# Fitting a nanobody to a cyclotransferase, swap by swap

The surface this nanobody covers is a patchwork of helices and loops. Histidine, tyrosine and leucine side chains offer places to pack, while aspartate and glutamate make much of the area acidic. It belongs to gamma-L-glutamyl-butirosin B gamma-glutamyl cyclotransferase from Planctomycetaceae.

Target sequence: MFMNKRLPLFVFGTLRRGEVNHHYLAGRYERMIPATLAEYAVVDELMIDRVPGEKVSGELYFLRTDIYDDTMRHCDDLEEIPPGEIKGEWYERREVVVDTAEGEVTAWAYVAPD

Starting nanobody: AVQLQASGGGFVQPGGSLRLSCAASGFIEGDRSSNWFRQAPGKEREFVSEILLKSGSTYYADSVKGRFTISRDNSKNTVYLQMNSLRAEDTATYYCAKFGRRAGGSRAEVYWGQGTQVTVSS

Co-folded model of the target and the binder:
Amino acid sequence: MFMNKRLPLFVFGTLRRGEVNHHYLAGRYERMIPATLAEYAVVDELMIDRVPGEKVSGELYFLRTDIYDDTMRHCDDLEEIPPGEIKGEWYERREVVVDTAEGEVTAWAYVAPD
Amino acid sequence: AVQLQASGGGFVQPGGSLRLSCAASGFIEGDRSSNWFRQAPGKEREFVSEILLKSGSTYYADSVKGRFTISRDNSKNTVYLQMNSLRAEDTATYYCAKFGRRAGGSRAEVYWGQGTQVTVSS
Repeated sequence: MFMNKRLPLFVFGTLRRGEVNHHYLAGRYERMIPATLAEYAVVDELMIDRVPGEKVSGELYFLRTDIYDDTMRHCDDLEEIPPGEIKGEWYERREVVVDTAEGEVTAWAYVAPD
Repeated sequence: AVQLQASGGGFVQPGGSLRLSCAASGFIEGDRSSNWFRQAPGKEREFVSEILLKSGSTYYADSVKGRFTISRDNSKNTVYLQMNSLRAEDTATYYCAKFGRRAGGSRAEVYWGQGTQVTVSS
């Protein structure tokens, strides 16, 4: 279990509403709002990485607190991040700041590892 | 290119069982997961089950937990869905799908099989 902050989750790809992996989040969040992650770009259809001047549109999920850790463990499993880790072979779960209509929000995102 | 062959659908009485198969031909670079989805007439396609290649973890929609079991046979490159305790609400066309990942690829590839009909009726 990752012991850090229980941040909302920013998603841009297959976890989004209407996408093939959304079942990892469906019924497991309290609310979702649109969000934009500045200074990142989609560099291949399943990955984002830092690119100055670019932005990625996505969705910010405020997960149900009673099952937060389970939901995040499942998402980490999908992204092939081992238990107790924050970085896997393909993705890193990183704290980012996203822009929303409600202001800036600190969130988790799956991004290209450094 | 990858081709998926779904089979095993049919007619069954409530409470009965069916086993669906999804055989894949061809190589998927960075093979990640195999999924079952279903769609009943007039409804949106819905997730049924998933098995992840690397961890072996399985996931199920709440409506099928405890009744359906996804499994795979890597030697045959085939994924199965064992459906027990079938109900009328399980009537649908069932589709298998696989996700792959290509190193340096420009696009995620989702490969869909043709559907197989499951009808649960007295």

None of these binders has been made or assayed; structures and binding effects alike are predictions. Each step applies script-chosen swaps to the reference, the best nanobody so far. Numbering runs sequentially along each chain, without an antibody scheme, and CDR1 to CDR3 are the nanobody's binding loops.

## Step 1: Positions 32 and 50

Problem: In CDR1, Arg32 hydrogen-bonds to the backbone of target Leu78; in CDR2, Glu50 hydrogen-bonds to target His23 and Tyr24. What happens on swapping Arg32 to Tyr and Glu50 to Arg?

Solution: The pair is predicted to diminish binding sharply, so the start remains the reference. No reliable binding geometry emerges. Charge reversal at 50 may disrupt its hydrogen bonds, though either swap could be responsible.

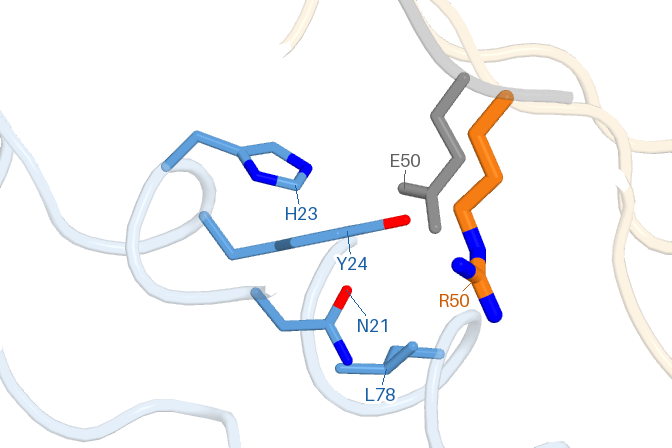
Glu50 to Arg, old side chain gray and new orange, with target Asn21, His23, Tyr24 and Leu78 in blue. The close-ups each come from a single predicted structure, whose polar contacts are dashed; the text goes by what most predictions agree on, which may be fewer bonds.

## Step 2: Position 55

Problem: CDR2's Ser55 hydrogen-bonds to Asp77 on a target helix. How does Ser55 to Gly fare?

Solution: It brings a large predicted loss and is discarded. The variant's placement is uncertain, but glycine lacks the hydroxyl that suits a carboxylate and may also loosen the loop.

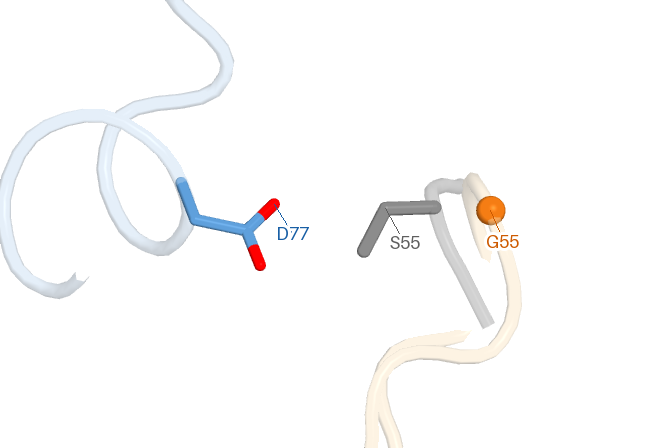
Ser55 to Gly, laid onto the earlier pose, beside target Asp77.

## Step 3: Positions 52 and 108

Problem: CDR2's Leu52 rests against target Asp77 and Leu78, and CDR3's Ala108 against target Leu46. What comes of Leu52 to His with Ala108 to Arg?

Solution: The variant scores below the reference and is dropped. Its contacts cannot be assigned confidently. Both swaps put polar groups where nonpolar ones meet target leucines, a plausible cost.

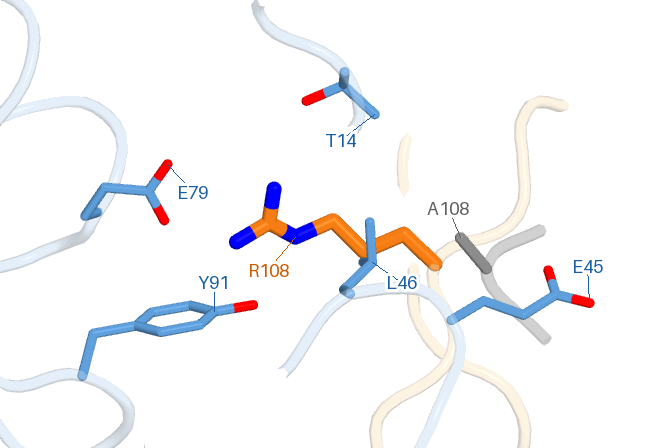
Ala108 to Arg, laid onto the earlier pose, with target Thr14, Glu45, Leu46, Glu79 and Tyr91.

## Step 4: Positions 55 and 57

Problem: Ser55 and Ser57 in CDR2 both hydrogen-bond to target Asp77. What do Ser55 to Val and Ser57 to Gly do?

Solution: They are predicted to impair binding, and the serines stay. The pose is unresolved; a likely difficulty is that neither replacement offers the aspartate a hydroxyl.

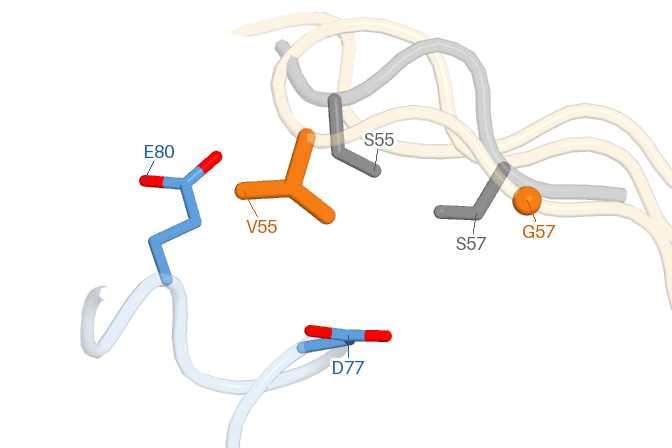
Ser55 to Val and Ser57 to Gly, with target Asp77 and Glu80.

## Step 5: Positions 55 and 108

Problem: Binder Ser55 bonds to target Asp77, and binder Ala108 touches target Leu46. What if Ser55 to Gly accompanies Ala108 to Ser?

Solution: This scores far below the reference, which stands. No dependable pose results. The glycine swap alone gives a large predicted loss, so we learn little about serine at 108.

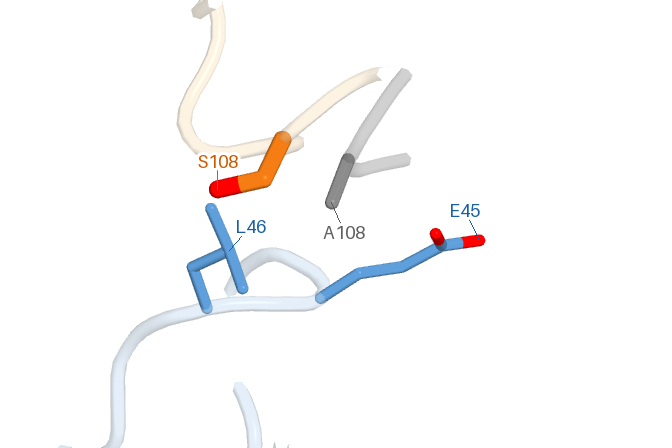
Ala108 to Ser, laid onto the earlier pose, near target Glu45 and Leu46.

## Step 6: Positions 32 and 99

Problem: Binder Arg32 bonds to the backbone of target Leu78, while CDR3's Phe99 lies against target Thr14, Val20 and Asn21. How do Arg32 to Trp and Phe99 to Asn fare?

Solution: Predicted binding is about unchanged, and neither is kept. The nanobody shifts, with Trp32 finding no lasting partner and Asn99 touching target Val20. The contacts do not explain why losing these interactions costs so little.

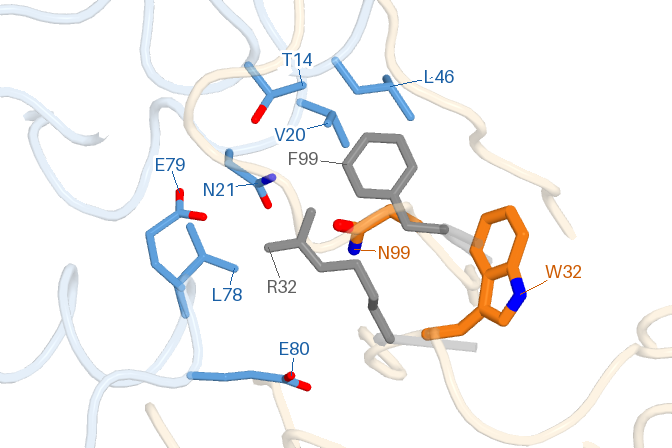
Arg32 to Trp and Phe99 to Asn, with target Thr14, Val20, Asn21, Leu46, Leu78, Glu79 and Glu80.

## Step 7: Position 52

Problem: Binder Leu52 sits against target Asp77 and Leu78. What is the effect of Leu52 to Phe?

Solution: It is predicted to boost binding and gives a new reference. Phe52 keeps those partners and also reaches target Tyr24 and His74. As the pose adjusts, binder Glu50 moves a hydrogen bond from target His23 to His74, and framework Phe37 trades target Val20 for His23. The larger ring probably fills the space between the target's helices more completely.

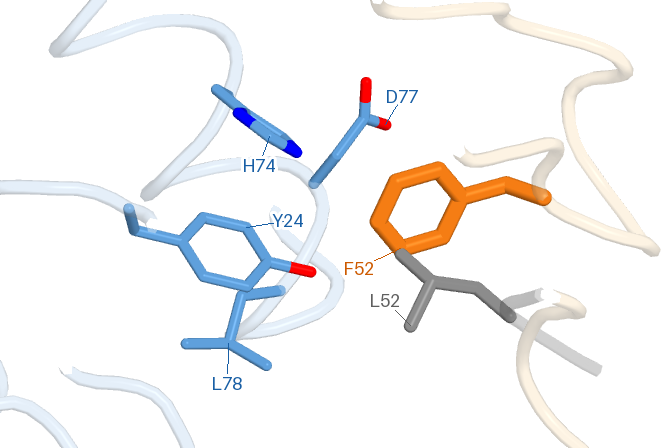
Leu52 to Phe among target Tyr24, His74, Asp77 and Leu78.

## Step 8: Positions 50 and 104

Problem: Binder Glu50 now hydrogen-bonds to target Tyr24 and His74, while CDR3's Gly104 grazes target Leu46, Trp90 and Tyr91. What follows from Glu50 to Trp and Gly104 to Val?

Solution: A large predicted loss leaves the reference in place. The variant cannot be positioned reliably. Both replacements of Glu50 so far remove a hydrogen-bond acceptor, which suggests the carboxylate matters, though neither is tested alone.

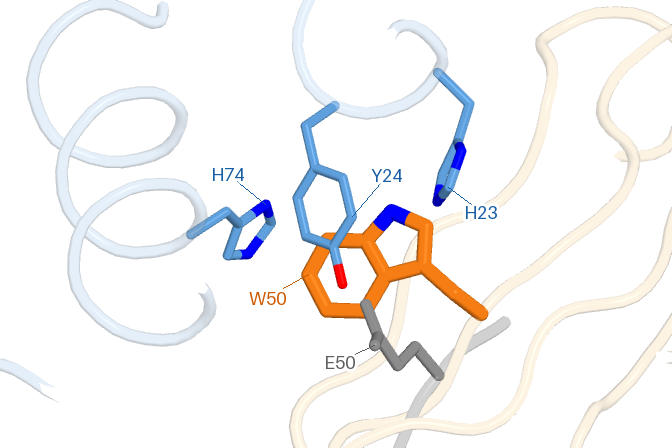
Glu50 to Trp, with target His23, Tyr24 and His74.

## Step 9: Positions 103 and 104

Problem: In CDR3, Ala103 has no consistent partner, and Gly104 only brushes target Leu46, Trp90 and Tyr91. What about Ala103 to Gly with Gly104 to Tyr?

Solution: The pair scores about level with the reference and is set aside. Gly103 stays unengaged and Tyr104 merely skims target Glu45 and Leu46, so the added ring probably buries little surface.

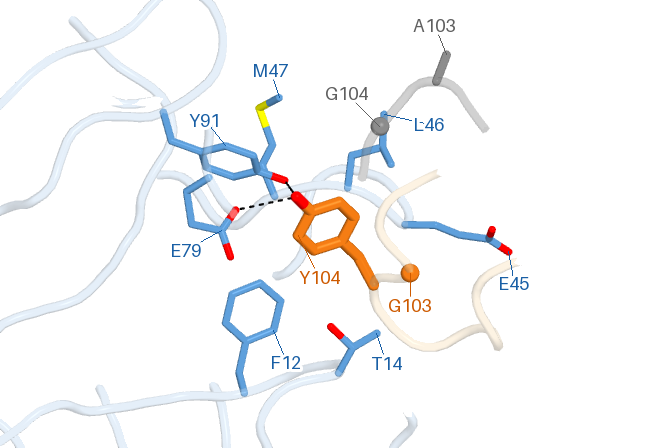
Gly104 to Tyr and Ala103 to Gly, the old binder laid onto the new pose, with target Phe12, Thr14, Glu45, Leu46, Met47, Glu79 and Tyr91.

## Step 10: Positions 52 and 108

Problem: Binder Phe52 nestles among target Tyr24, His74, Asp77 and Leu78; binder Ala108 lightly touches target Thr14, Val20 and Asn21. How do Phe52 to Tyr and Ala108 to Arg perform?

Solution: They are predicted to impair binding severely and are dropped. Without a trustworthy pose, the cause is open. The tyrosine hydroxyl may be hard to bury, or the arginine, also present in step 3, may not fit.

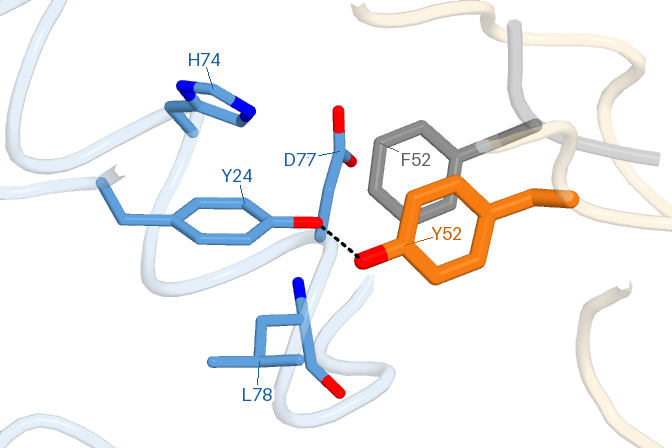
Phe52 to Tyr among target Tyr24, His74, Asp77 and Leu78.

## Step 11: Positions 107 and 110

Problem: In CDR3, Arg107 forms a salt bridge with target Glu45, and Val110 just reaches target Val20. What do Arg107 to Lys and Val110 to Tyr bring?

Solution: The predicted gain is large, and both enter the reference. In a shifted pose, Tyr110 lies against target Val20 and Asn21, hydrogen-bonding to the latter, and binder Phe99 meets target Leu78. Lys107 only grazes target Glu45 and Leu46. Tyrosine's mix of ring surface and hydrogen bonding looks the likelier cause, but the swaps are not separated.

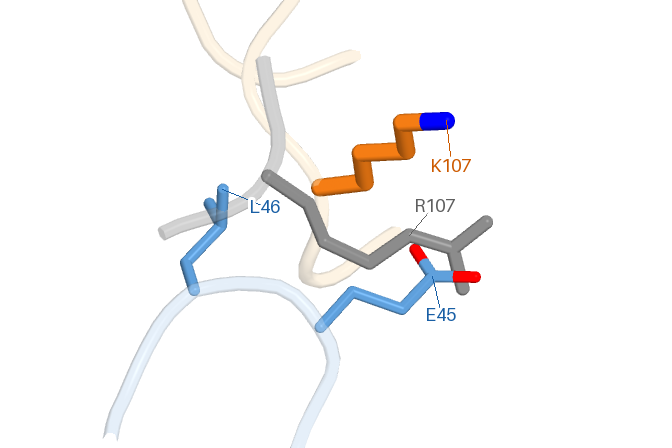
Arg107 to Lys, the old binder laid onto the new pose, with target Glu45 and Leu46.

## Step 12: Positions 52 and 110

Problem: Binder Phe52 contacts target Tyr24, His74, Asp77 and Leu78, and binder Tyr110 engages target Val20 and Asn21. What happens with the reversals Phe52 to Leu and Tyr110 to Val?

Solution: The variant scores far below the reference, so both rings stay. The pose moves: Leu52 no longer reaches target Tyr24 or His74, and Val110 touches only target Val20. Smaller side chains apparently leave these patches underfilled, consistent with steps 7 and 11.

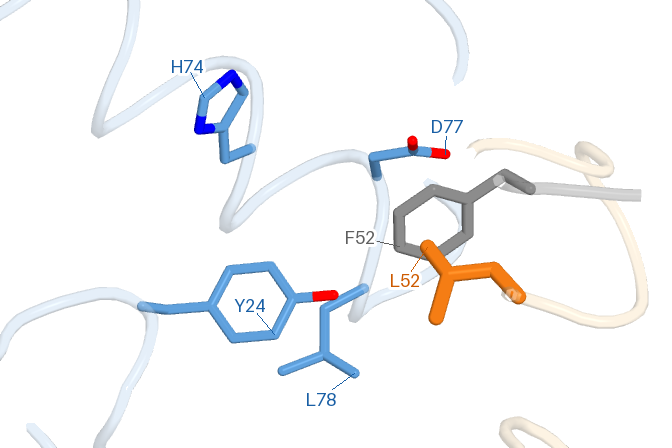
Phe52 to Leu among target Tyr24, His74, Asp77 and Leu78.

## Step 13: Positions 57 and 99

Problem: Binder Ser57 hydrogen-bonds to target Asp77, and binder Phe99 leans on target Leu78. Where do Ser57 to Tyr and Phe99 to Gly lead?

Solution: Predicted binding hardly changes, and the reference holds. The nanobody repositions, with Tyr57 against target Arg73 and Pro83. Gly99 has no stable contact, while binder Ser106 bonds to the backbone of target Glu45. New interactions may offset those given up.

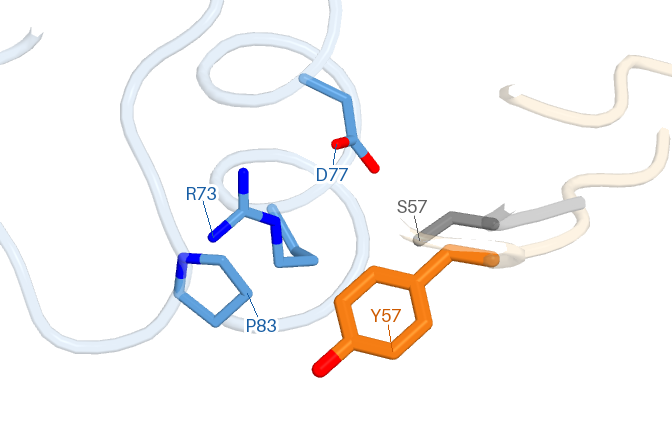
Ser57 to Tyr, with target Arg73, Asp77 and Pro83.

## Step 14: Positions 57 and 107

Problem: Binder Ser57 bonds to target Asp77, and binder Lys107 skims target Glu45 and Leu46. How does Ser57 to Gly with Lys107 to Ala compare?

Solution: The pair is predicted to improve binding and is carried forward. Gly57 only brushes target Asp77, while the backbone of Ala107 hydrogen-bonds to target Glu45. A shorter side chain may let CDR3 settle closer, although credit cannot be divided. Tolerance of Gly57 here hints that Val55 is the problem in step 4.

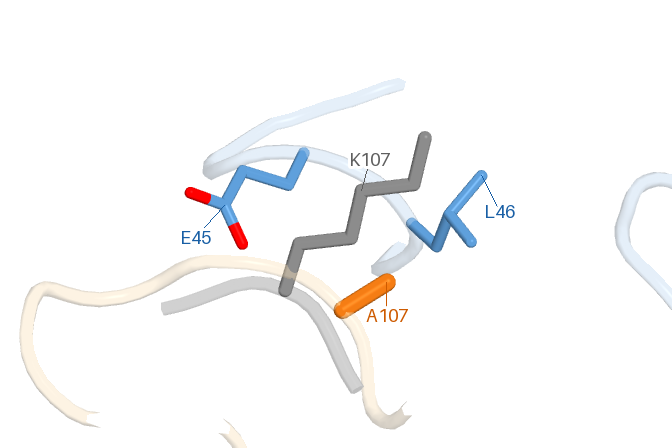
Lys107 to Ala beside target Glu45 and Leu46.

## Step 15: Position 59

Problem: CDR2's Tyr59 lies across target Arg73, His74 and Asp77, hydrogen-bonding to that aspartate and to the arginine's backbone. What does Tyr59 to Leu do?

Solution: It is predicted to diminish binding greatly, and tyrosine stays. The resulting arrangement is uncertain, but leucine has neither the flat ring nor the hydroxyl that seem to suit this helix.

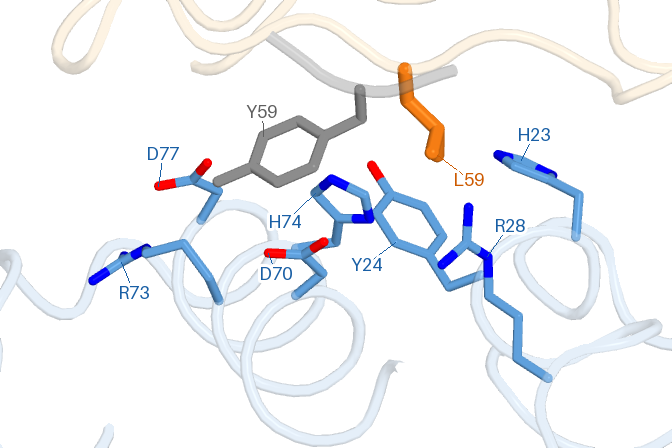
Tyr59 to Leu, with target His23, Tyr24, Arg28, Asp70, Arg73, His74 and Asp77.

## Step 16: Positions 32 and 104

Problem: Binder Arg32 bonds to the backbone of target Leu78 and forms a salt bridge with target Glu80; binder Gly104 now lacks a regular partner. What results from Arg32 to Gln and Gly104 to Asn?

Solution: This design scores above the reference and replaces it. Gln32 keeps the backbone bond and still rests on target Glu80, without the salt bridge. Asn104 meets target Trp90, and binder Arg101 gains a salt bridge with target Glu79. Together, these additions may outweigh the lost charge pair.

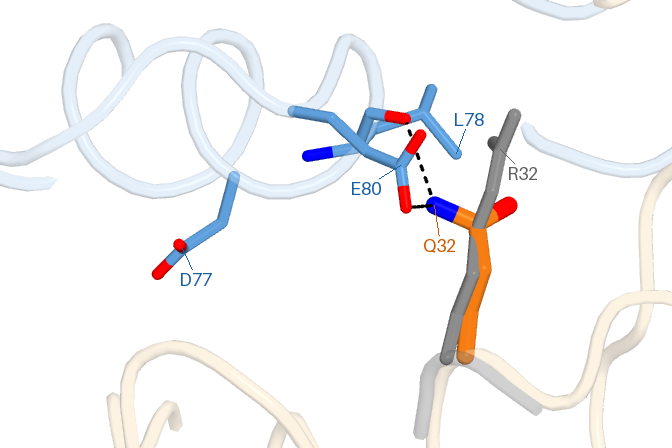
Arg32 to Gln near target Asp77, Leu78 and Glu80.

## Step 17: Positions 54 and 104

Problem: CDR2's Lys54 forms a salt bridge with target Glu80, and binder Asn104 touches target Trp90. How do Lys54 to His and Asn104 to Met fare?

Solution: They score roughly even with the reference and are not adopted. His54 makes no persistent contact, while Met104 still meets target Trp90. The salt bridge may be worth little, or methionine's packing may compensate.

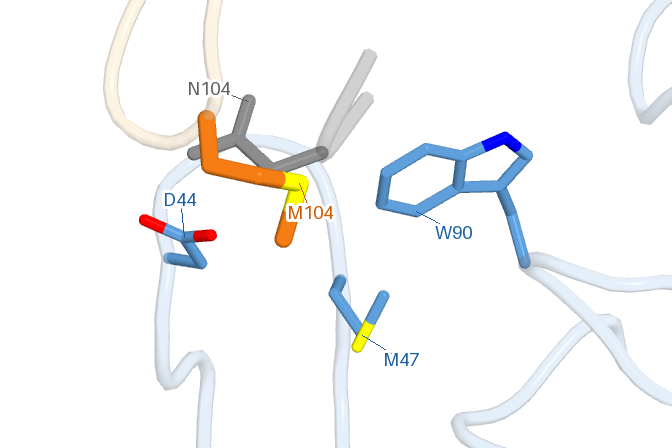
Asn104 to Met, with target Asp44, Met47 and Trp90.

## Step 18: Position 102

Problem: CDR3's Arg102 has no regular partner on the target. What is the effect of Arg102 to Lys?

Solution: Predicted binding stays about the same, as does the reference. Lys102 is equally unengaged and keeps the positive charge, so the interface probably feels little difference.

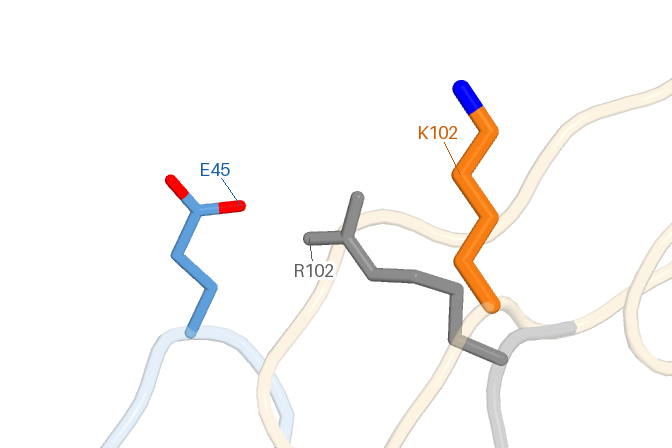
Arg102 to Lys, with target Glu45.

## The resulting nanobody

The best design comes from step 16 and scores far above the start, with a confidently predicted interface. It carries Arg32 to Gln, Leu52 to Phe, Ser57 to Gly, Gly104 to Asn, Arg107 to Ala and Val110 to Tyr.

Final sequence: AVQLQASGGGFVQPGGSLRLSCAASGFIEGDQSSNWFRQAPGKEREFVSEIFLKSGGTYYADSVKGRFTISRDNSKNTVYLQMNSLRAEDTATYYCAKFGRRANGSAAEYYWGQGTQVTVSS

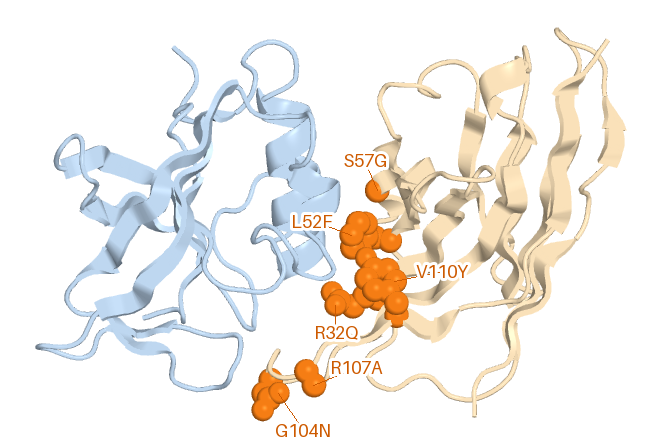
The final complex, target pale blue and binder pale orange, with side chains that differ from the start as orange spheres.

## What this target wants

The predictions favor a binder whose CDR2 grips the target helix carrying His74, Asp77 and Leu78. Single swaps support phenylalanine at binder position 52 for packing, serine at 55 for hydrogen bonding, and tyrosine at 59 for both. Paired swaps suggest keeping glutamate at 50, facing target Tyr24 and His74.

Around this core, the favored combinations place tyrosine at 110 against target Val20 and Asn21, glutamine at 32 by the backbone of target Leu78, alanine at 107 near target Glu45, and asparagine or possibly methionine at 104 against target Trp90. Binder positions 54, 57, 99 and 102 appear more forgiving.

The predictions disfavor stripping the hydroxyl from 55 or replacing the ring at 59 with leucine and, less certainly, polar rings at 52, bulky residues at 50 and arginine at 108. Despite the acidic surface, positive charge is not automatically rewarded: the best design gives up the arginines at 32 and 107, and its predicted gains accompany fuller packing and well-placed hydrogen bonds.